The starting design was a 72-residue minibinder, modelled with its first and third helices against a head-tail connector protein from Lactobacillaceae.

Target sequence, possibly one domain of the protein: MDFEDIDQGFMSLLRNSLRIDNDTDTDLLTKIIVAARKNIAGQVEEDDFTFYDNNEEFDYAVVLLASHLYTNRSATSASQLYEVPIALENLILSLKESYLVKISASNDSGDNSG

Starting binder sequence: SEESERIMLRIYMLGLIDVKIELAKGEGDKKEIENLKELRKYVKEKFAEFKKKGVPIEEAAESMDKVLKLLQ

Predicted complex (target, then binder):
């Protein structure tokens, strides 16, 4: 995945999550999406970015993080930041597990049946 | 749990810094990019310290208030 290539479908998904009906803040939202994608990928520690292609868990995790970053972009108190939906933590853990399963399958099933 | 809260606070603090980095890249402000990367490193180091010392989440959040002010 090219993290800086954002299709309109993904932008619409984020805008729906934020309840934004128009084209407001497009440049800001673009930067937030890129930052969120890089941040989630950094947590998963995956080297092969094709892992994120067509990955609904990754896309939803990015939407949740980007929504929080947008909403709290002017936050002055960190005490309100760590009260977060458990969904994002669970998605990050699920992505980490999916990556570990993928590399284990490659090592175990890395036969030469080709 | 308090560990989950610490992990999430770290993710959000780094995420907010990463948003500022992407904005600075769009402006071509290389000095701001470098300053933000140093701040990002500081935050990573602080959260490693918070975990090692078992710092309560409220104290970690108070420490991060200074970082939020710098991001304004």
């Amino acid at each position: 995945m090219d993290f800086e290539d954002i299709d309109q479908g993904f932008m619409s998904l984020l805008r729906n999550s934020l309840r934004i009906d128009n084209d407001t803040d497009t440049d800001l939202l673009t930067k937030i999406i890129v930052a969120a994608r890089k941040n989630i990928a950094g947590q998963v520690e995956e080297d092969d970015f094709t892992f994120y292609d067509n990955n609904e868990e990754f896309d939803y995790a990015v939407v949740l993080l980007a929504s929080h970053l947008y909403t709290n972009r002017s936050a002055t108190s960190a005490s309100q930041l760590y009260e977060v939906p458990i969904a994002l933590e669970n998605l990050i853990l699920s992505l980490k597990e999916s990556y570990l399963v993928k590399i284990s399958a490659s090592n175990d099933s890395g036969d030469n049946s080709g | 749990s308090e560990e989950s809260e610490r992990i999430m606070l770290r993710i959000y603090m780094l995420g907010l810094i990463d948003v500022k980095i992407e904005l600075a890249k769009g402006e071509g402000d290389k000095k701001e990019i470098e300053n933000l990367k140093e701040l990002r490193k500081y935050v990573k180091e602080k959260f490693a310290e918070f975990k090692k010392k078992g710092v309560p989440i409220e104290e970690a959040a108070e420490s991060m208030d200074k970082v939020l002010k710098l991001l304004q």

Along binder helix 1, M8, Y12, L16 and V19 covered a largely hydrophobic strip of the target that included I32, L69, L81, V84 and L88, while E22 formed a salt bridge with target K38. From helix 3, the binder's I57, A61, D65 and L68 met the target loop around A78 and Y82. All structures and binding outcomes here came from computation, not experiment. Each step began from the baseline, the best design up to that point.

The first step made the binder edit V19I, and predicted affinity worsened. Valine had touched target I32, A35 and L69. Isoleucine lost A35, as did the binder's nearby E22, suggesting that even one extra carbon pushed this part of the helix away from the target.

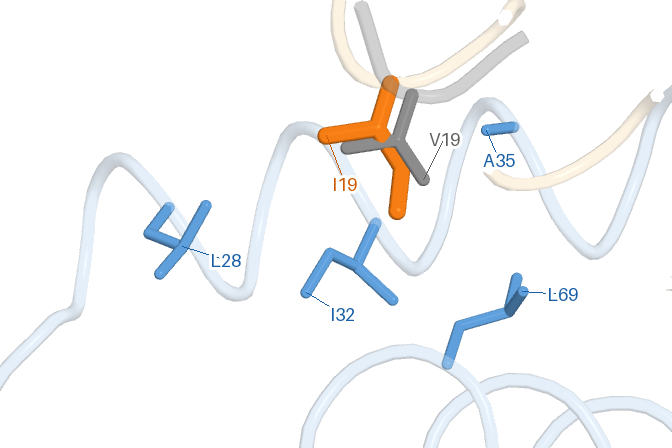
V19I beside target L28, I32, A35 and L69, with the old side chain gray, the new one orange and target residues blue. Here and below, any dashes link polar atoms that lie close in one sampled model; the text follows the consensus of the predictions, so the two can differ.

Carrying D65L, the modelled complex appeared less stable than the baseline. Aspartate had hydrogen-bonded to the backbone of target A78, whereas leucine could only rest against S77, A78 and L81. Binder Y12 also shifted from target L65, V84 and L88 toward L69 and N72. The added nonpolar contact apparently did not repay these losses.

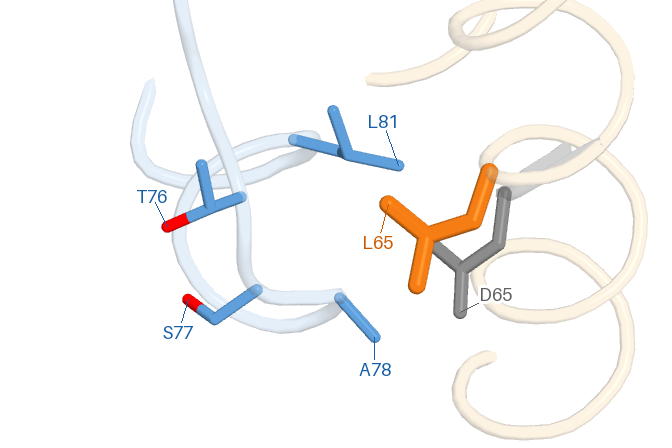
D65L beside target T76, S77, A78 and L81.

The joint effect of Y12F and L23I on predicted binding was positive, and both entered the baseline. Phenylalanine kept tyrosine's contacts with target L65, H68, L81, V84 and L88. Isoleucine kept target K31 but lost L28, and binder V19 lost target L69. Removing a partly buried hydroxyl may have helped, but the contacts showed no clear gain, and neither edit could be credited alone.

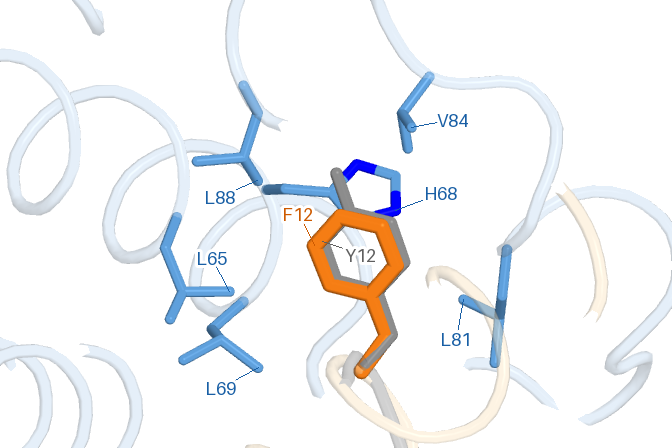
Y12F among target L65, H68, L69, L81, V84 and L88.

The variant with E22G and D65K was predicted to bind far less tightly than the baseline. Glycine gave up the salt bridge to target K38 and the packing against V34 and A35, only grazing K31. Lysine lost the bond to target A78 and found no lasting partner. Both helices thus lost a polar anchor, and glycine may also have loosened helix 1, where I11 lost its backbone bond to target N39.

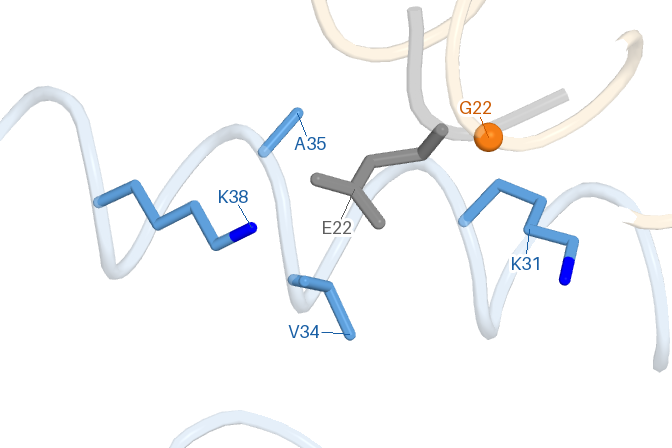
E22G beside target K31, V34, A35 and K38.

Next came F12T, and computed affinity improved. The ring's contacts with target L65, V84 and L88 disappeared, but threonine stayed against H68 and L81, hydrogen-bonding to the histidine and to the leucine's backbone. Well-placed polar bonds seemed to be worth more here than broad aromatic coverage. T12 was carried forward.

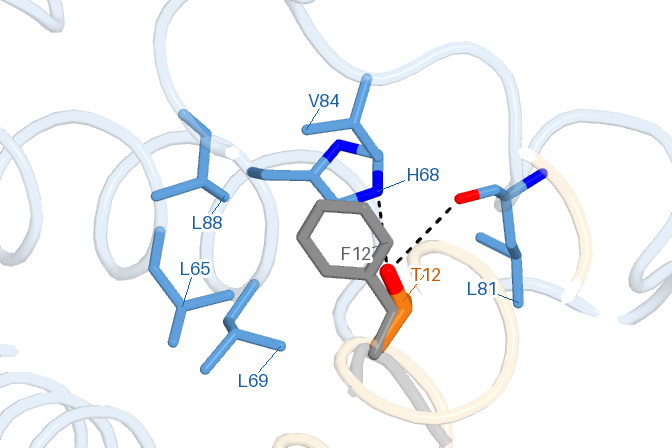
F12T among target L65, H68, L69, L81, V84 and L88.

With L16R, the predicted complex looked much less stable. Arginine kept leucine's contact with target L69 and added a bond to the backbone of N72, but binder T12 lost its bond to target H68. Placing a charge against a hydrophobic surface probably cost more than the new bond returned.

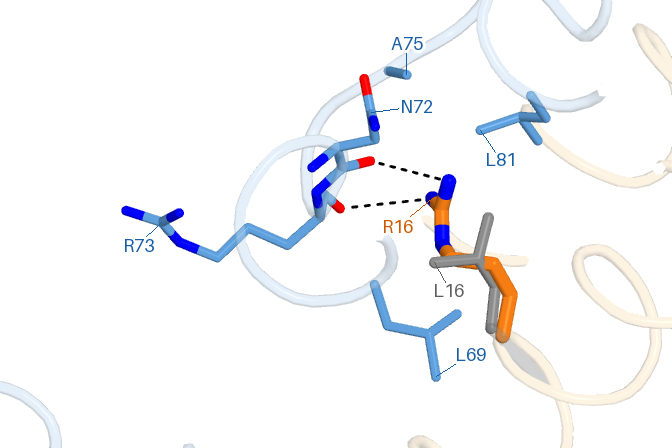
L16R near target L69, N72, R73, A75 and L81.

Together, E5Q and V19I had a negative effect on computed binding. Glutamine lay against target Y82 just as glutamate had. Isoleucine traded target A35 for L69, and binder E22 again lost A35. The resemblance to the first step pointed toward V19I, although the separate effect of E5Q remained unknown.

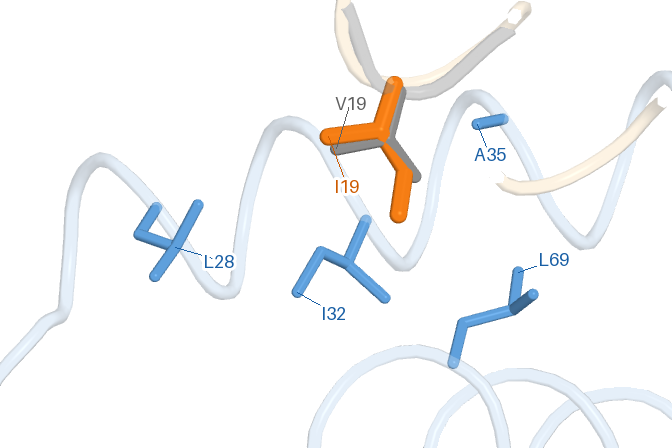
V19I beside target L28, I32, A35 and L69.

A binder bearing T12F and V19F was expected to hold the target far more weakly. Restoring the ring at position 12 removed the hydrogen bonds to target H68 and L81. F19 reached target L28, K31 and R73 but left A35. The step undid an earlier gain and added bulk where isoleucine had already fared poorly, so both edits plausibly contributed.

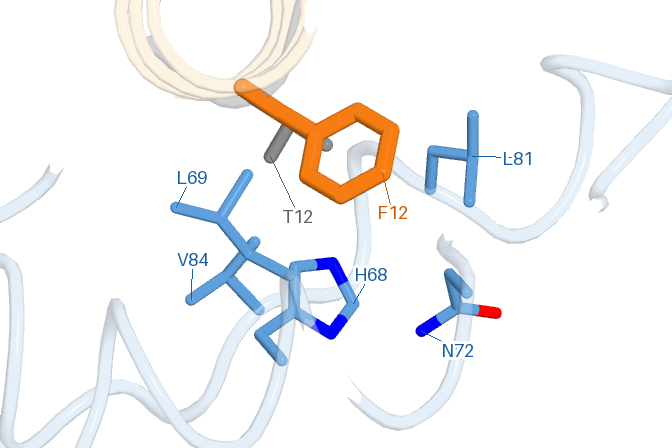
T12F among target H68, L69, N72, L81 and V84.

The following step paired G15W with E22Q, and predicted affinity fell. Glycine had sat just within reach of target A35, N39 and L69; tryptophan pressed against I32 and L69. Glutamine retained only target K31, losing the K38 salt bridge, while binder I11 lost target N39 and Q43. The large ring may have displaced the helix, but its effect could not be separated from that of the lost charge.

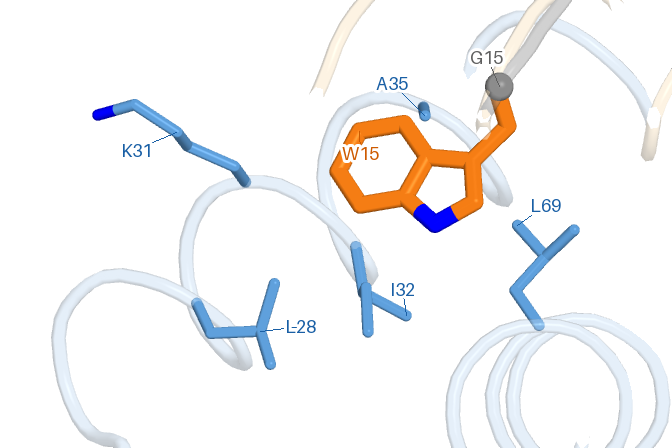
G15W near target L28, K31, I32, A35 and L69, with the old binder laid onto the new pose.

Carrying Q72N, the modelled complex appeared about as stable as the baseline, which was retained. The shorter amide lost glutamine's bond to the backbone of target A75 and merely brushed S74 and T76, while binder V19 regained target L69. A bond from the binder's last residue, probably mobile and exposed to water, seemed to count for little.

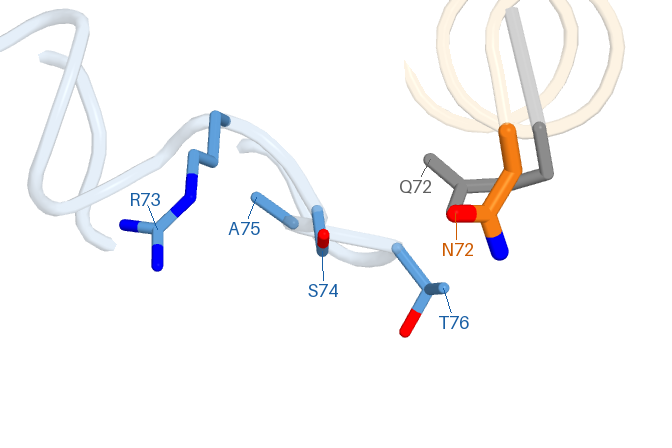
Q72N beside target R73, S74, A75 and T76.

The predicted effect of D65S was neutral, and the edit was not kept. Serine preserved aspartate's hydrogen bond to the backbone of target A78, and binder L68 gained contact with target A75. Set beside D65L, this suggested that the position needed a short hydrogen-bonding group more than a negative charge.

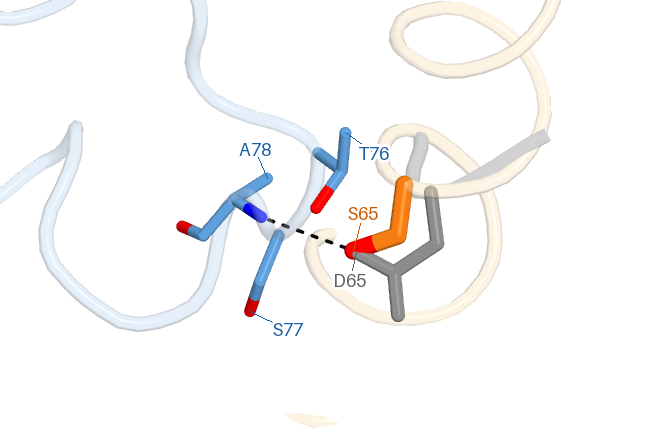
D65S beside target T76, S77 and A78.

The I23M and D65E variant was computed to bind less tightly. Methionine touched target K31 as isoleucine had. Glutamate kept the bond to target A78 and added packing and a bond to S77. These contacts did not explain the decline, though both new side chains were more flexible and perhaps costlier to hold still.

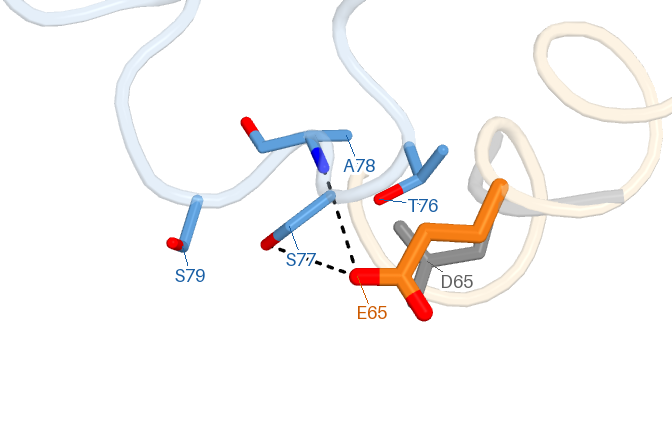
D65E beside target T76, S77, A78 and S79.

When V19E and I23L were introduced, predicted affinity dropped sharply. Leucine recovered the starting design's contact with target L28, while glutamate kept I32 but lost A35. A carboxylate is costly to strip of water against a nonpolar surface, making V19E the likelier cause, though it was not tested alone.

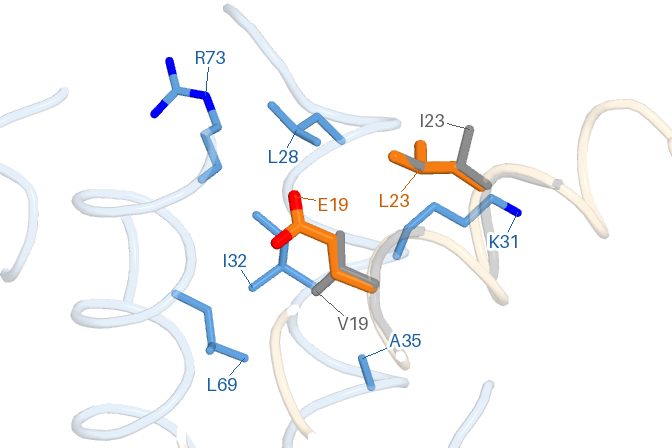
V19E and I23L near target L28, K31, I32, A35, L69 and R73.

With T12S and Q72Y, the computed complex appeared far less stable. Serine kept threonine's hydrogen bonds but no longer packed against target H68. Tyrosine exchanged the backbone bond to target A75 for one to R73, lying against R73 and S74. Either the missing methyl group or the bulky ring at the target loop could have been responsible.

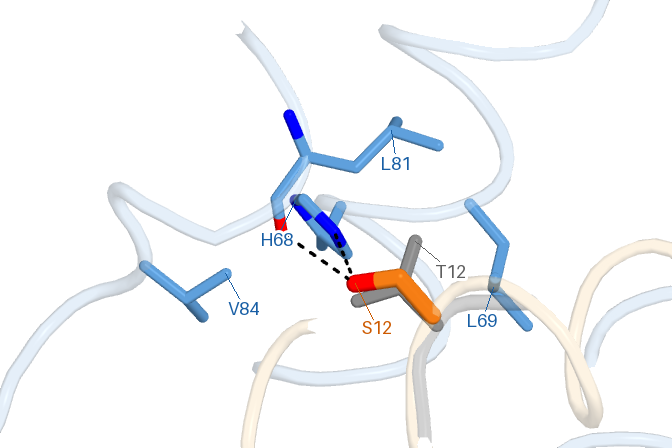
T12S beside target H68, L69, L81 and V84.

The effect of L68Y on modelled binding was strongly negative. Leucine had nestled among target T76, S77, A78 and L81. Tyrosine bonded to the backbones of target N72 and A75 but left T76 and A78, and binder A61 also lost A78. The new hydrogen bonds apparently could not make up for a poorer fit against the loop.

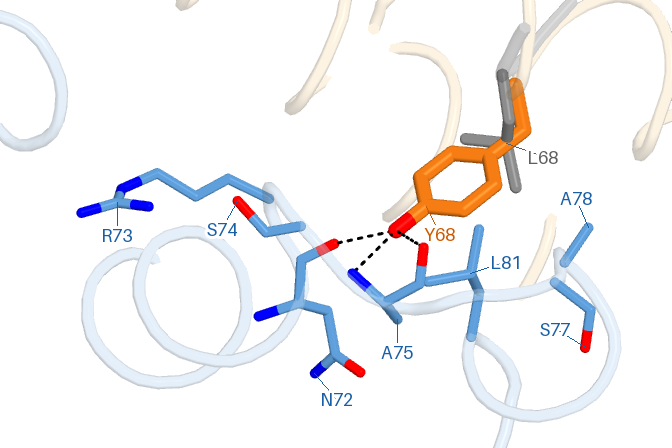
L68Y among target N72, R73, S74, A75, S77, A78 and L81.

The M13Q variant was predicted to bind less tightly than the baseline. Both side chains made only glancing contact with target L81. However, binder L16 picked up contact with that residue, and binder T12 lost its bond to target H68. Methionine may therefore have mattered indirectly, by holding its neighbours in position.

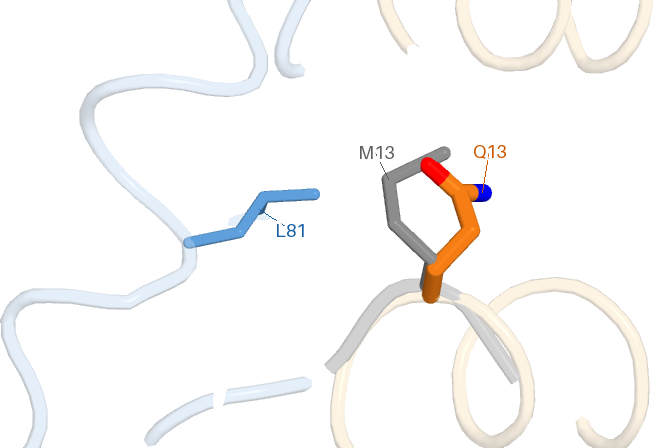
M13Q beside target L81.

Another step made A61L, and expected affinity worsened greatly. Alanine had rested against target A78, and leucine reached Y82 as well. Across the binder, though, L9 lost target L81, and T12 lost both its bond and its packing with target H68. Extra bulk on helix 3 seemed to act as a wedge that disturbed helix 1.

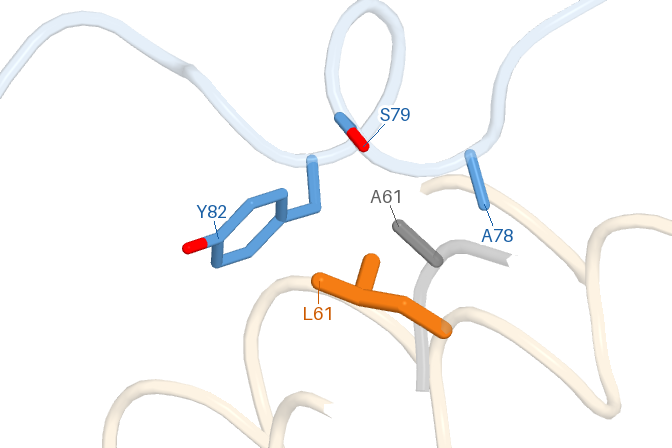
A61L beside target A78, S79 and Y82.

Carrying S4N and L68Y, the predicted complex looked much less stable. Asparagine kept serine's bond to target E89 and added packing there. Tyrosine again reached the backbones of target N72 and A75 and left T76, while binder A61 lost target A78 and binder Q72 lost its bond to target A75. Since L68Y alone had caused a large decline, little could be concluded about S4N.

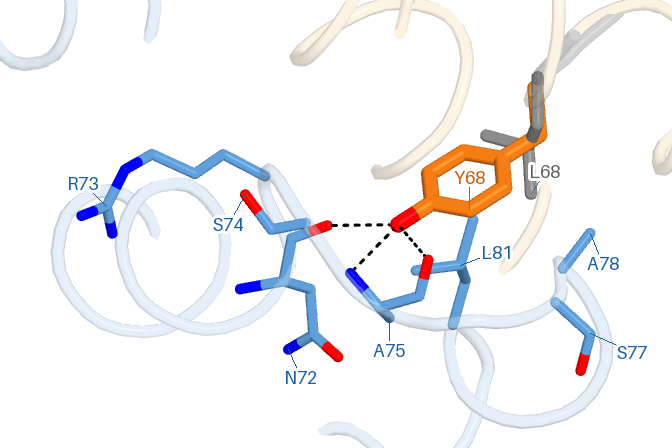
L68Y near target N72, R73, S74, A75, S77, A78 and L81.

The computed effect of I57V on binding was neutral, leaving the baseline unchanged. Valine met target Y82 as isoleucine had, and binder V19 gained target L69. Either branched hydrophobic side chain seemed sufficient against the tyrosine ring.

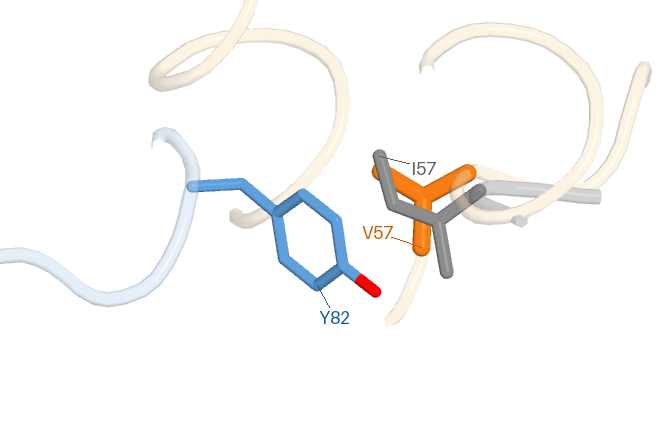
I57V beside target Y82.

The best design overall was the one reached in the fifth step. It differed from the start by Y12T and L23I and was predicted to bind far better, with a confidently modelled interface.

Final binder sequence: SEESERIMLRITMLGLIDVKIEIAKGEGDKKEIENLKELRKYVKEKFAEFKKKGVPIEEAAESMDKVLKLLQ

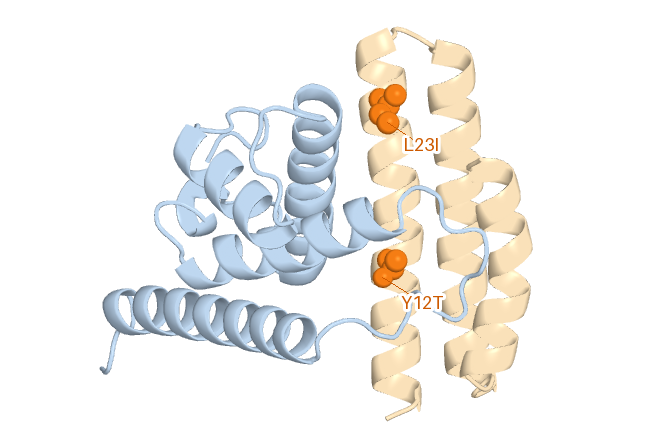
The whole final complex, with the target pale blue, the binder pale orange and the side chains that differ from the start as orange spheres.

On binder helix 1, the predictions favored threonine at position 12, where it could pack closely while bonding to target H68 and the L81 backbone. Around it they favored nonpolar side chains: methionine at 13, leucine at 16 against target L69, and compact valine at 19 against target I32 and A35. Keeping binder G15 and the salt bridge from E22 to target K38 looked prudent, although these were changed only in paired edits. Binder M8, L9 and I11 supplied further packing but were never varied.

On helix 3, the predictions favored a close fit to the target loop from T76 to Y82: small alanine at binder position 61, aspartate or serine at 65 for the backbone of target A78, and leucine at 68. Binder positions 57 and 72 tolerated slightly shorter side chains. The changes to avoid were added bulk at 19, 61 or 68, charge at 16 and probably 19, and edits that broke the bond between binder T12 and target H68, even when they made new contacts elsewhere.